# A nanobody against a DUF2218 domain-containing protein

A surface that mixes charged side chains, aromatic rings and exposed backbone poses an awkward chemical problem. A binder has to cover the nonpolar parts closely while giving a new partner to each polar group that it takes away from water. The target here, a DUF2218 domain-containing protein from Pseudomonadota, presented such a surface, spread over helices, strands and loops.

Target sequence: MLQSHTMIATPTASRYITRLCKHWGHRFHVDFDEQQGFIDFGDAQCRLAATATTLGITLISDNEASAELETVVEEHLLRFVPAGEHLAFAWQRTPAEAGGDAP

Starting nanobody, 125 residues: EVQLVESGGGLVQPGGSLRLSCAASGVTFSNNQMGWFRQAPGKGREFVATHFRTSSGGRTNYADSVKGRFTISRDNAGNSVYLQMNSLRAEDTAVYYCLFVPLGIRALRYYPEYWGQGTQVTVSS

Modelled complex:
């Protein structure tokens, strides 16, 4: 298992959590509020955390799937970015234990 | 290709019970969602219940309108899902559709949701 993590500067992190979790909530098990999000892809997981100035994203997956999962999450978040705004992704990968329980 | 076979629908009196079954074949996905939606005449398709099978375990979700009356379950092999429907009401009358959703990052990109043909449930005195 591998953990990928990025911290993105944004004043609208809660909006991204809500939109992403609503978008995937019909297909995957999701749980979210204005400050936190969780998405269980079945073989991988995504956790999102908001502060007033940042969006933190943590992905847990098999080592072989990490790059694909990063790309999938980026593509879906970028759909919600208004013209003239920018999200900067800087993934750091570390070894992780098998995924945790869903909330 | 995934194929779904629903059974167990029928006519029942208010307050009665039915058990719906859905068997999936052609399945190669150990991580999947299976569940039930329903559609009454002249209405849109409505969520009823679903069971997620993931590497972190099983989870269930229910529509508020059926909580406490309906129970979703899965056989040990995980390729069949059941809906035990108790305390049935006229408002539960609908065609019930089985849903199978492959889970996983690769499944998201390459595989659709699969729907059964539906089984009629009629609650009438």
């Amino acid at each position: 298992m591998l953990q990928s993590h990025t911290m993105i500067a944004t004043p609208t992190a809660s909006r991204y959590i809500t939109r992403l979790c609503k978008h995937w909530g019909h297909r995957f098990h999701v749980d979210f509020d204005e400050q936190q999000g969780f998405i269980d892809f079945g073989d991988a997981q995504c956790r999102l955390a908001a502060t007033a100035t940042t969006l933190g994203i943590t992905l847990i997956s098999d080592n072989e799937a990490s790059a694909e999962l990063e790309t999938v999450v980026e593509e879906h978040l970028l759909r919600f970015v208004p013209a003239g705004e920018h999200l900067a992704f800087a993934w750091q990968r570390t070894p992780a234990e098998a995924g945790g329980d869903a909330p | 290709e995934v194929q779904l076979v629903e059974s167990g629908g029928g006519l029942v009196q208010p307050g009665g019970s039915l058990r719906l079954s859905c068997a999936a074949s052609g399945v190669t996905f150990s991580n999947n969602q299976m569940g039930w939606f329903r559609q009454a005449p002249g209405k849109g398709r409505e969520f009823v219940a679903t069971h997620f099978r993931t590497s972190s375990g099983g989870r269930t979700n229910y529509a508020d309108s059926v909580k406490g009356r309906f129970t979703i379950s899965r056989d040990n092999a995980g390729n069949s899902v059941y809906l035990q429907m108790n305390s049935l009401r006229a408002e539960d009358t609908a065609v019930y559709y089985c849903l199978f959703v492959p889970l996983g990052i690769r499944a998201l990109r390459y595989y659709p949701e699969y729907w059964g043909q539906g089984t009629q449930v009629t609650v009438s005195s």

Binding was never measured, and every structure and outcome below came from computational prediction. A script chose the swaps and made each variant from the parent, meaning the best design up to that point. Residues are numbered sequentially along each chain, not by an antibody scheme, and belong to the nanobody unless marked as the target's.

## The CDR2 and CDR3 loops

Following F52W/G104Q/I105V, the target was predicted to be bound less well than by the starting design. The swaps enlarged an aromatic ring in CDR2, gave a side chain to a flexible CDR3 glycine and shortened the isoleucine beside it. Neither design could be placed reliably on the target, so no contacts explained the difference. The starting design remained the parent.

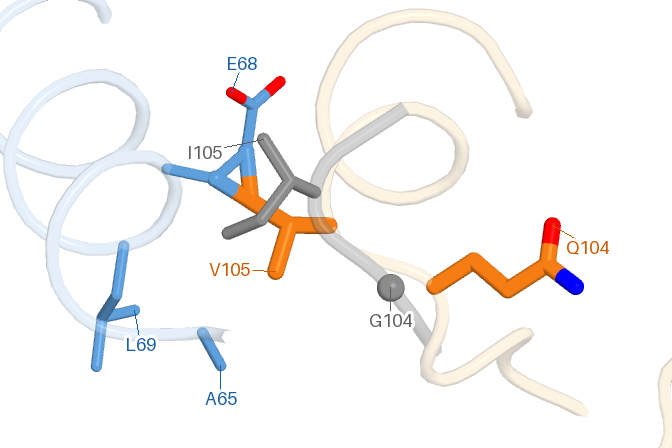
G104Q and I105V near target A65, E68 and L69, with the old binder laid onto the new pose, old side chains in gray, new ones in orange and target residues in blue. These views use one predicted model apiece and draw its polar contacts as dashes; the discussion ignores those that don't recur across predictions.

According to the structural model, T54V/S55T/R106K decreased binding. In CDR2, position 54 lost its hydroxyl and position 55 gained a methyl branch, while position 106 in CDR3 kept its positive charge on a different group. The placement was again too uncertain to suggest a cause, and the swaps were dropped.

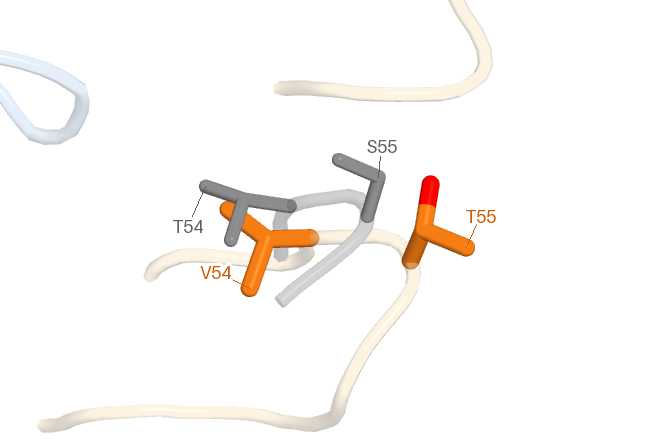
T54V and S55T, with the old binder laid onto the new pose and no target residue close enough to draw.

As far as predicted binding went, Y111D was detrimental in the starting design. It replaced a large CDR3 aromatic with a short acid. With no dependable pose before or after, neither side chain could be assigned a partner, and the parent was unchanged.

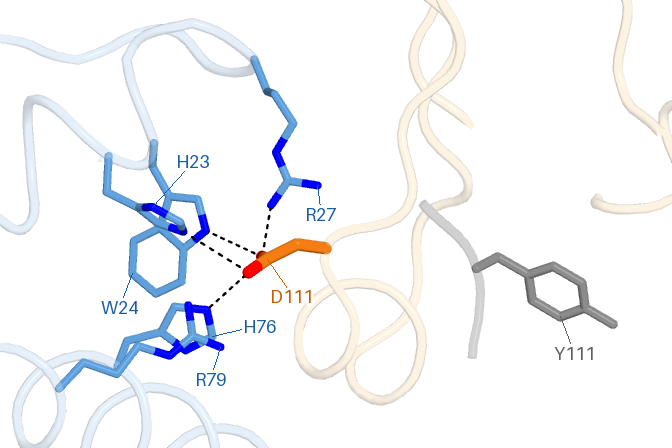
Y111D near target H23, W24, R27, H76 and R79, with the old binder laid onto the new pose.

## Around target W24, R27 and D40

When L108I/P112Y was introduced into the parent, modelled binding improved greatly. For the first time the nanobody took up a well-defined position. I108 lay against target W24 and F41, and its backbone formed a hydrogen bond with target R27. Y112 only grazed that arginine.

Isoleucine is as nonpolar as leucine but branches closer to the backbone, which may have suited the aromatic patch. Removing the proline could also have let CDR3 take a new shape, even though its replacement made little contact. The swaps came together, so neither could be given the credit. Both were carried forward.

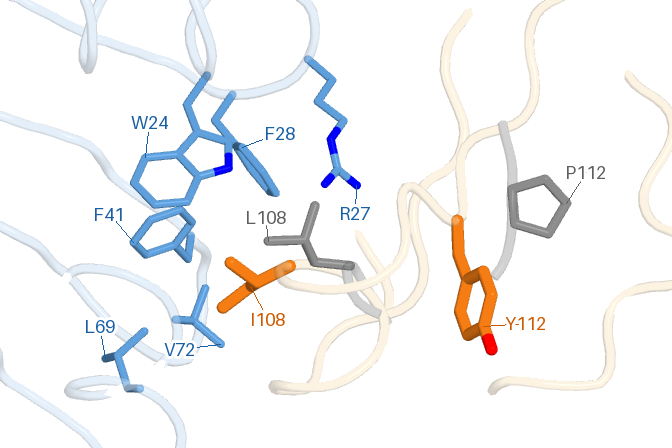
L108I and P112Y with target W24, R27, F28, F41, L69 and V72.

Engineered into this parent, Q33Y/F52K sharply loosened predicted binding. Q33 in CDR1 had been hydrogen-bonded to the backbone of target R27, and F52 had rested on target D40, F41 and G42. The variant had no credible pose. A flexible lysine may have been a poor substitute for a flat ring, despite the acid nearby, or the tyrosine may have been too bulky at 33. The pair was discarded.

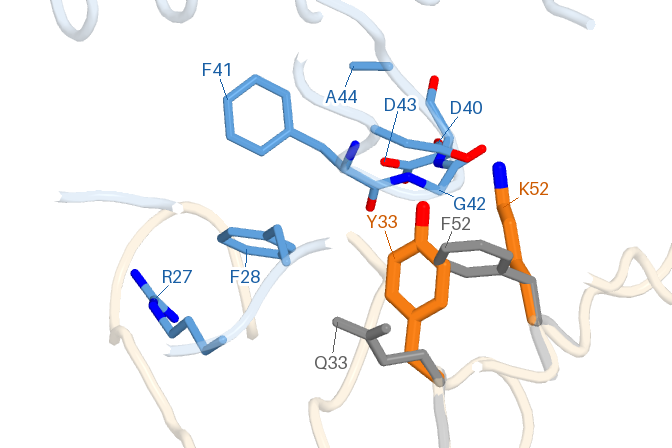
Q33Y and F52K laid onto the earlier design's pose, near target R27, F28, D40, F41 and G42.

Following Y111D, made this time in the parent carrying I108 and Y112, the target was expected to be bound better. Y111 had leaned on target H23 and formed a hydrogen bond with it. D111 instead made a salt bridge with target R27, while E113 lost its own bridge to that arginine.

The arginine thus changed partners, which suggested that 111 was the better place for an acid. The same swap had been unfavorable in the starting design, perhaps because a charge helps only once the loop holds it near its counterpart. D111 joined the parent.

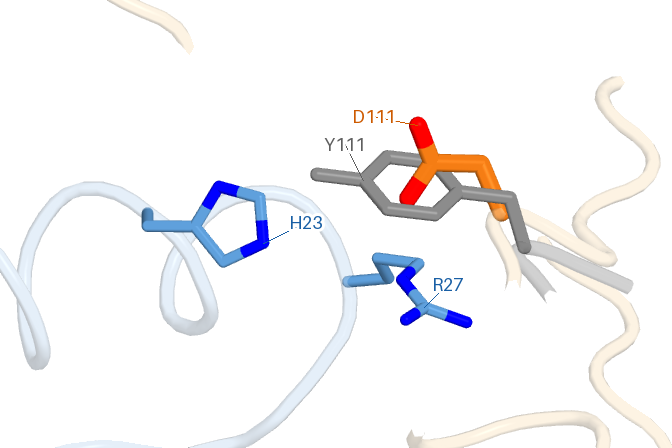
Y111D beside target H23 and R27.

In the structural model, Q33M/F52Y/E113D increased binding. Y52 still covered target D40 and G42, exchanged contact with target F41 for H29, and added hydrogen bonds to the backbone of target H29 and D40. M33 gave up the glutamine's hydrogen bond and scarcely reached target R27, while D113 rested against that arginine as E113 had.

Contacts shifted elsewhere too. N31 and the backbone of S55 gained hydrogen bonds to target D43, and T54 settled against target G42. Meanwhile F47 left target H29, N61 lost its hydrogen bond to target D40, and the I108 backbone lost its bond to target R27. The tyrosine hydroxyl was a plausible source of the gain, since it can satisfy exposed backbone as phenylalanine cannot, but its effect was not isolated. All three swaps were kept.

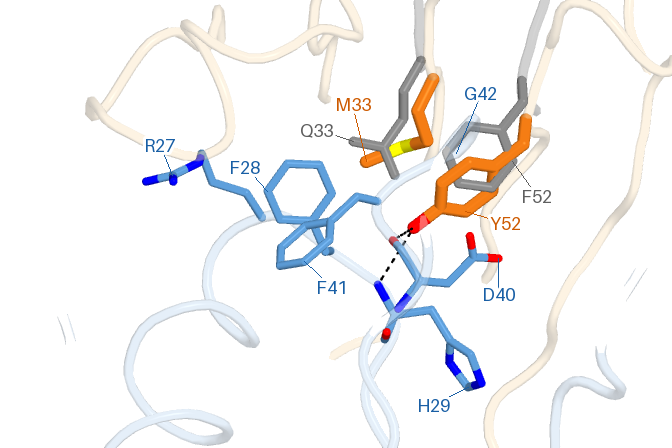
F52Y and Q33M with target R27, F28, H29, D40, F41 and G42.

## Side chains facing target G42, R27 and F28

For computed binding, L103I was detrimental. L103 in CDR3 had sat against target G42, and isoleucine kept that contact while also reaching target D43. The contacts did not account for the loss, although branching nearer the backbone may have strained the loop, or a nonpolar group may have crowded the acid. The parent kept its leucine.

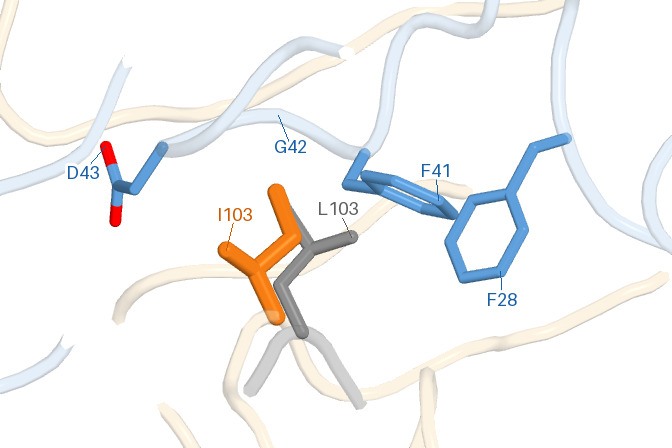
L103I near target F28, F41, G42 and D43.

When R59S/D111S was introduced, predicted binding declined steeply. R59 in CDR2 had formed a salt bridge with target D40 and a hydrogen bond to the backbone of target G42, while D111 had paired with target R27. With small, neutral serines at both places, the nanobody no longer had a settled position. Losing charge pairs on separate loops was a likely cause, though the share of each was unknown. Neither swap was kept.

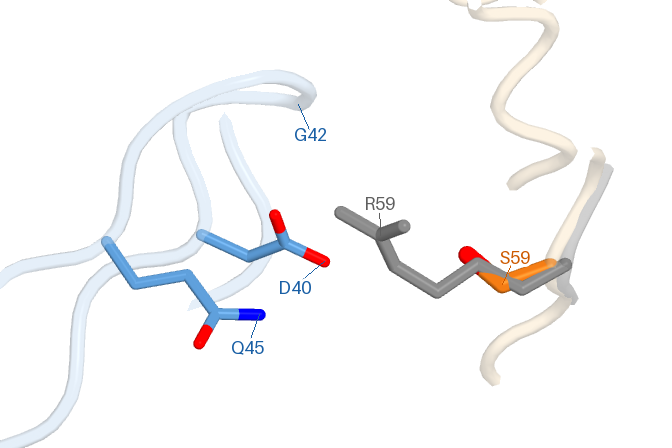
R59S laid onto the earlier design's pose, near target D40, G42 and Q45.

Built into the parent, D113V left modelled binding about the same. Valine lay against target R27 as aspartate had, and the I108 backbone regained its hydrogen bond to that residue. A charge at 113 therefore appeared dispensable, probably because D111 already supplied the salt bridge. With no clear gain, the parent retained D113.

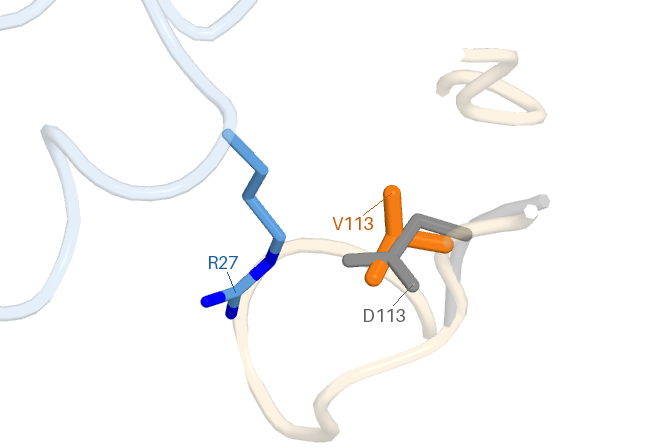
D113V beside target R27.

Following V101E/D111Y, the target was predicted to be bound far less well. V101 had been in contact with the ring of target F28, and D111 had bridged to target R27. The variant could not be placed with any certainty and was set aside. An earlier parent had held a defined pose with Y111, so suspicion fell partly on putting a glutamate against a nonpolar ring, on top of losing the salt bridge.

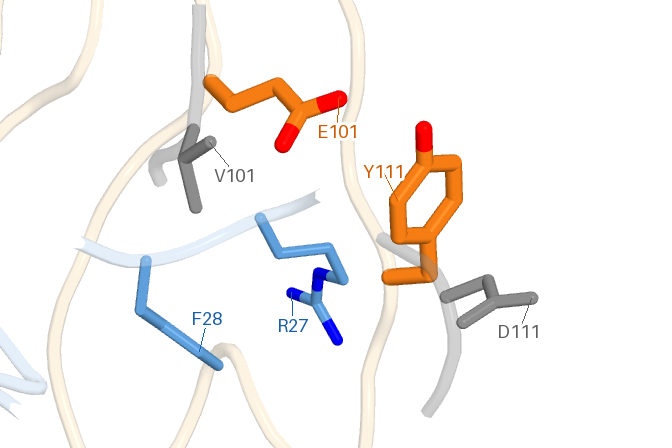
V101E and D111Y with target R27 and F28.

According to the model, L99Y greatly decreased binding. L99, at the base of CDR3, had lain against target R27, and this swap alone left the complex without a reliable arrangement. The space beside the arginine may have suited a medium aliphatic side chain and been too tight for a rigid ring. Leucine stayed.

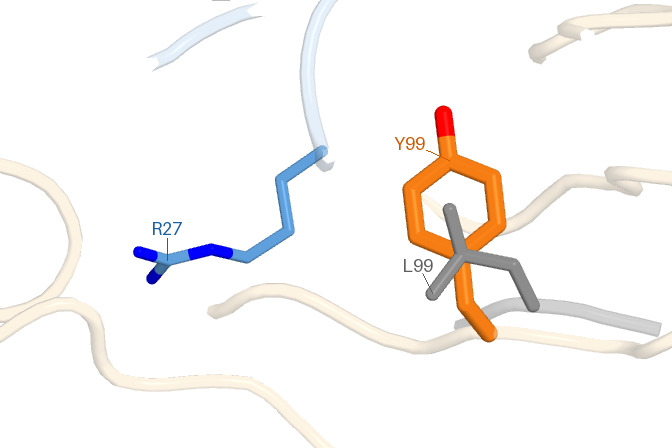
L99Y beside target R27.

## CDR3 along the target helices

As far as predicted binding went, Y52W/I108F/Y110F was highly detrimental. Y52 had bonded to the backbone of target H29 and D40. I108 had nestled among target W24, F41 and L69, with its backbone bonded to that tryptophan, and the Y110 backbone had bonded to target R27. No trustworthy pose remained.

Tryptophan lacks the tyrosine hydroxyl, and phenylalanine may have overfilled the space at 108. Y110F looked the mildest change, because a backbone bond needs no side-chain hydroxyl, but the swaps were not tested apart. All were dropped.

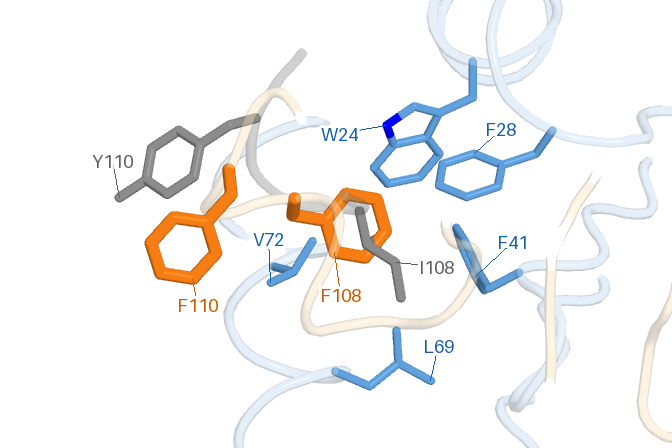
I108F and Y110F near target W24, F28, F41, L69 and V72.

When D111L/D113E was introduced, computed binding fell a long way. L111 lay against target H23, R27 and H76 and made a backbone hydrogen bond to the arginine, while E113 took over the salt bridge. The R109 backbone gained a bond to target H76, but the backbones of A107 and Y110 lost theirs to target R27.

The new contacts apparently did not make up for the altered grip on the arginine. This agreed with the earlier hint that the bridge was better made from 111 than from 113. The parent was retained.

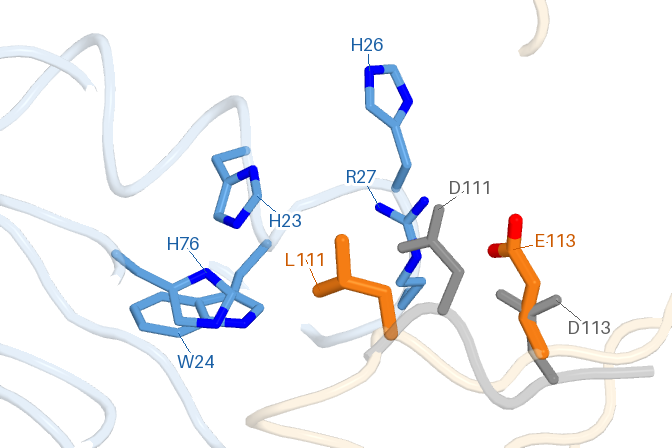
D111L and D113E with target H23, W24, H26, R27 and H76.

Engineered into the parent, L103P/I105P severely loosened predicted binding. L103 had covered target G42, whereas P103 only brushed target D43. I105 had spanned target E68, L69 and V72, whereas P105 met target A65 and E68. M33 gained contact with target F28, but Y52 no longer rested on target D40, and the backbone bonds from S55 to target D43 and from I108 to target W24 disappeared. Such scattered losses suggested that the prolines reshaped CDR3 as well as reducing its nonpolar reach. They were not carried forward.

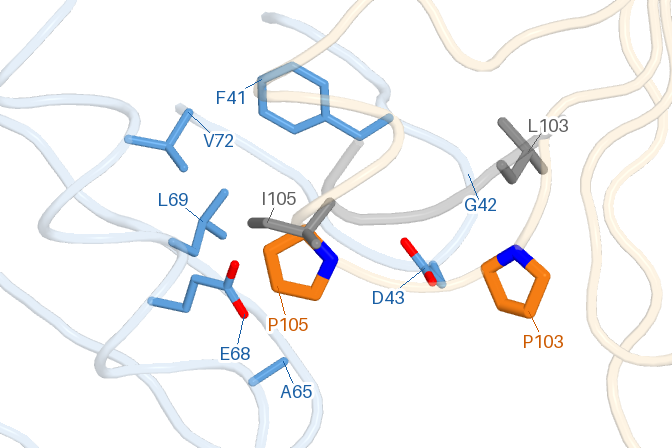
L103P and I105P near target G42, D43, A65, E68, L69 and V72.

## The CDR2 face and its CDR3 neighbors

Following Y52D/S55P, the target was expected to be bound much more weakly. Y52 had lain across target H29, D40 and G42, and S55 had bonded to target D43 through both backbone and side chain. The variant found no definite pose and was rejected. Aspartate removed the ring and may have been repelled by target D40, while proline has neither the amide hydrogen nor the hydroxyl with which serine can engage an acid.

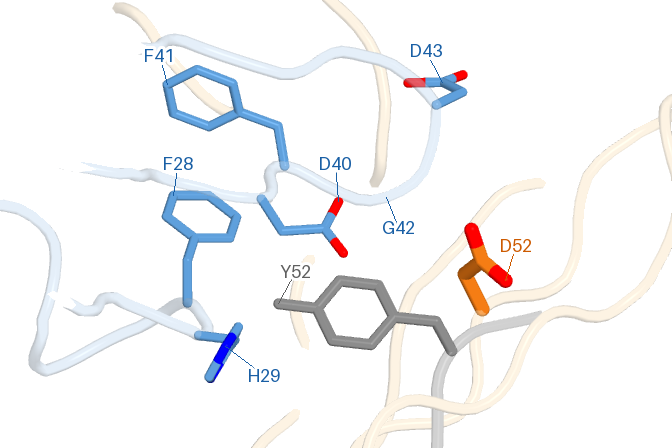
Y52D near target F28, H29, D40, F41, G42 and D43.

In the structural model, L99N/Y112W decreased binding. N99 made only glancing contact with target R27, where leucine had fitted against it, and W112 remained as peripheral as Y112. D111 gained close contact with the arginine, but the Y110 backbone lost its bond to it. Weaker nonpolar support at 99 was a reasonable reading, although the larger ring at 112 could also have shifted the loop. The parent stood.

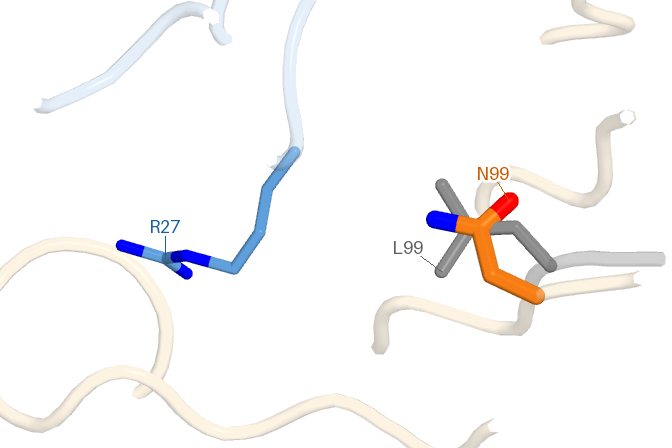
L99N beside target R27.

For predicted binding, Y52H was strongly detrimental. With histidine in place of the tyrosine that had bonded to the backbone of target H29 and D40, the nanobody's placement became uncertain. Histidine is also aromatic and can form hydrogen bonds, but it is shorter and more polar. This single swap suggested that the size and reach of the ring mattered, and Y52 was kept.

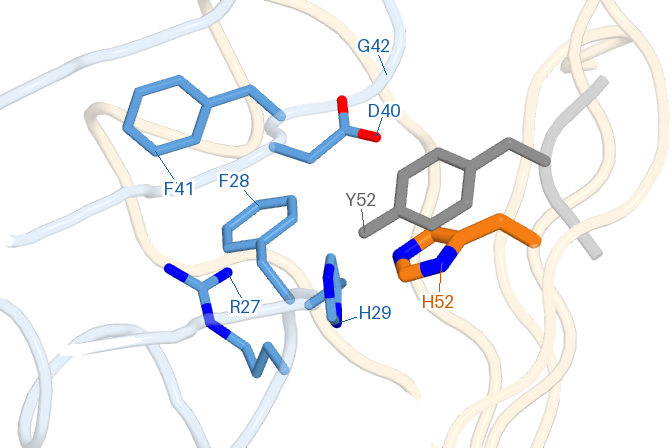
Y52H with target R27, F28, H29, D40, F41 and G42.

When L103T/R109Y was introduced, modelled binding declined sharply. L103 had rested on target G42, and R109 had lain along target V72 while forming a salt bridge with target E75. The variant had no convincing pose. Arginine offers a long aliphatic stem with a charged tip, which tyrosine cannot reproduce. Threonine, however, shares the early branching of the isoleucine already disfavored at 103, so either swap may have contributed. Both were dropped.

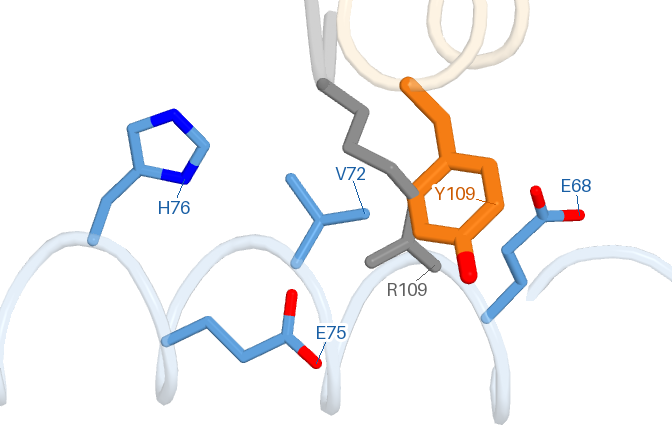
R109Y near target E68, V72, E75 and H76.

## The whole interface

The best design overall carried Q33M/F52Y/L108I/Y111D/P112Y/E113D. It was predicted to bind far better than the starting nanobody, with a well-defined interface.

Final sequence: EVQLVESGGGLVQPGGSLRLSCAASGVTFSNNMMGWFRQAPGKGREFVATHYRTSSGGRTNYADSVKGRFTISRDNAGNSVYLQMNSLRAEDTAVYYCLFVPLGIRAIRYDYDYWGQGTQVTVSS

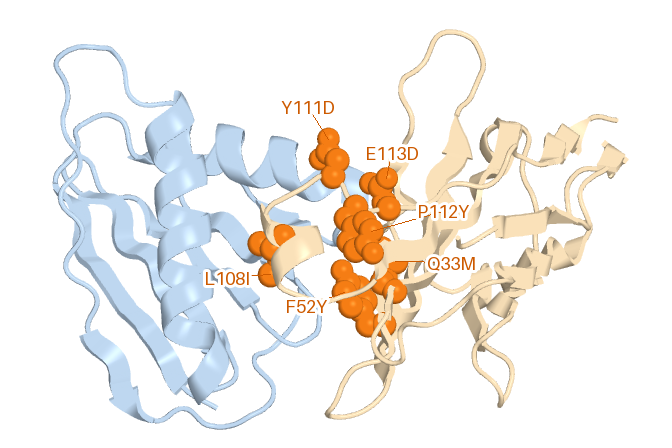
The whole final complex, with the target in pale blue, the binder in pale orange and the side chains that differ from the start as orange spheres.

The predictions favored a binder that surrounded target R27, using a short acid at 111, a leucine at 99 and backbone hydrogen bonds from 107 and 110. They also favored aliphatic side chains on the neighboring nonpolar surface: V101 on target F28, I105 on target L69 and V72, and I108 among target W24, F41 and L69. At the edge of this patch, R109 paired with target E75.

Along the target's D40 to D43 stretch, the preferred design offered a tyrosine at 52 for both ring contact and backbone bonding, an arginine at 59, small hydrogen-bonding residues at 31 and 55, and leucine rather than isoleucine at 103. Single swaps supported the choices at 52, 99, 103 and 111, and indicated that 113 did not need its charge. The other preferences rested on grouped swaps or on contacts alone.

The predictions argued against a ring at 99 and a histidine at 52. With less certainty about the individual swaps, they also argued against removing the salt bridges, placing acids at 52 or 101, adding bulk at 108 and putting prolines into the contacting loops.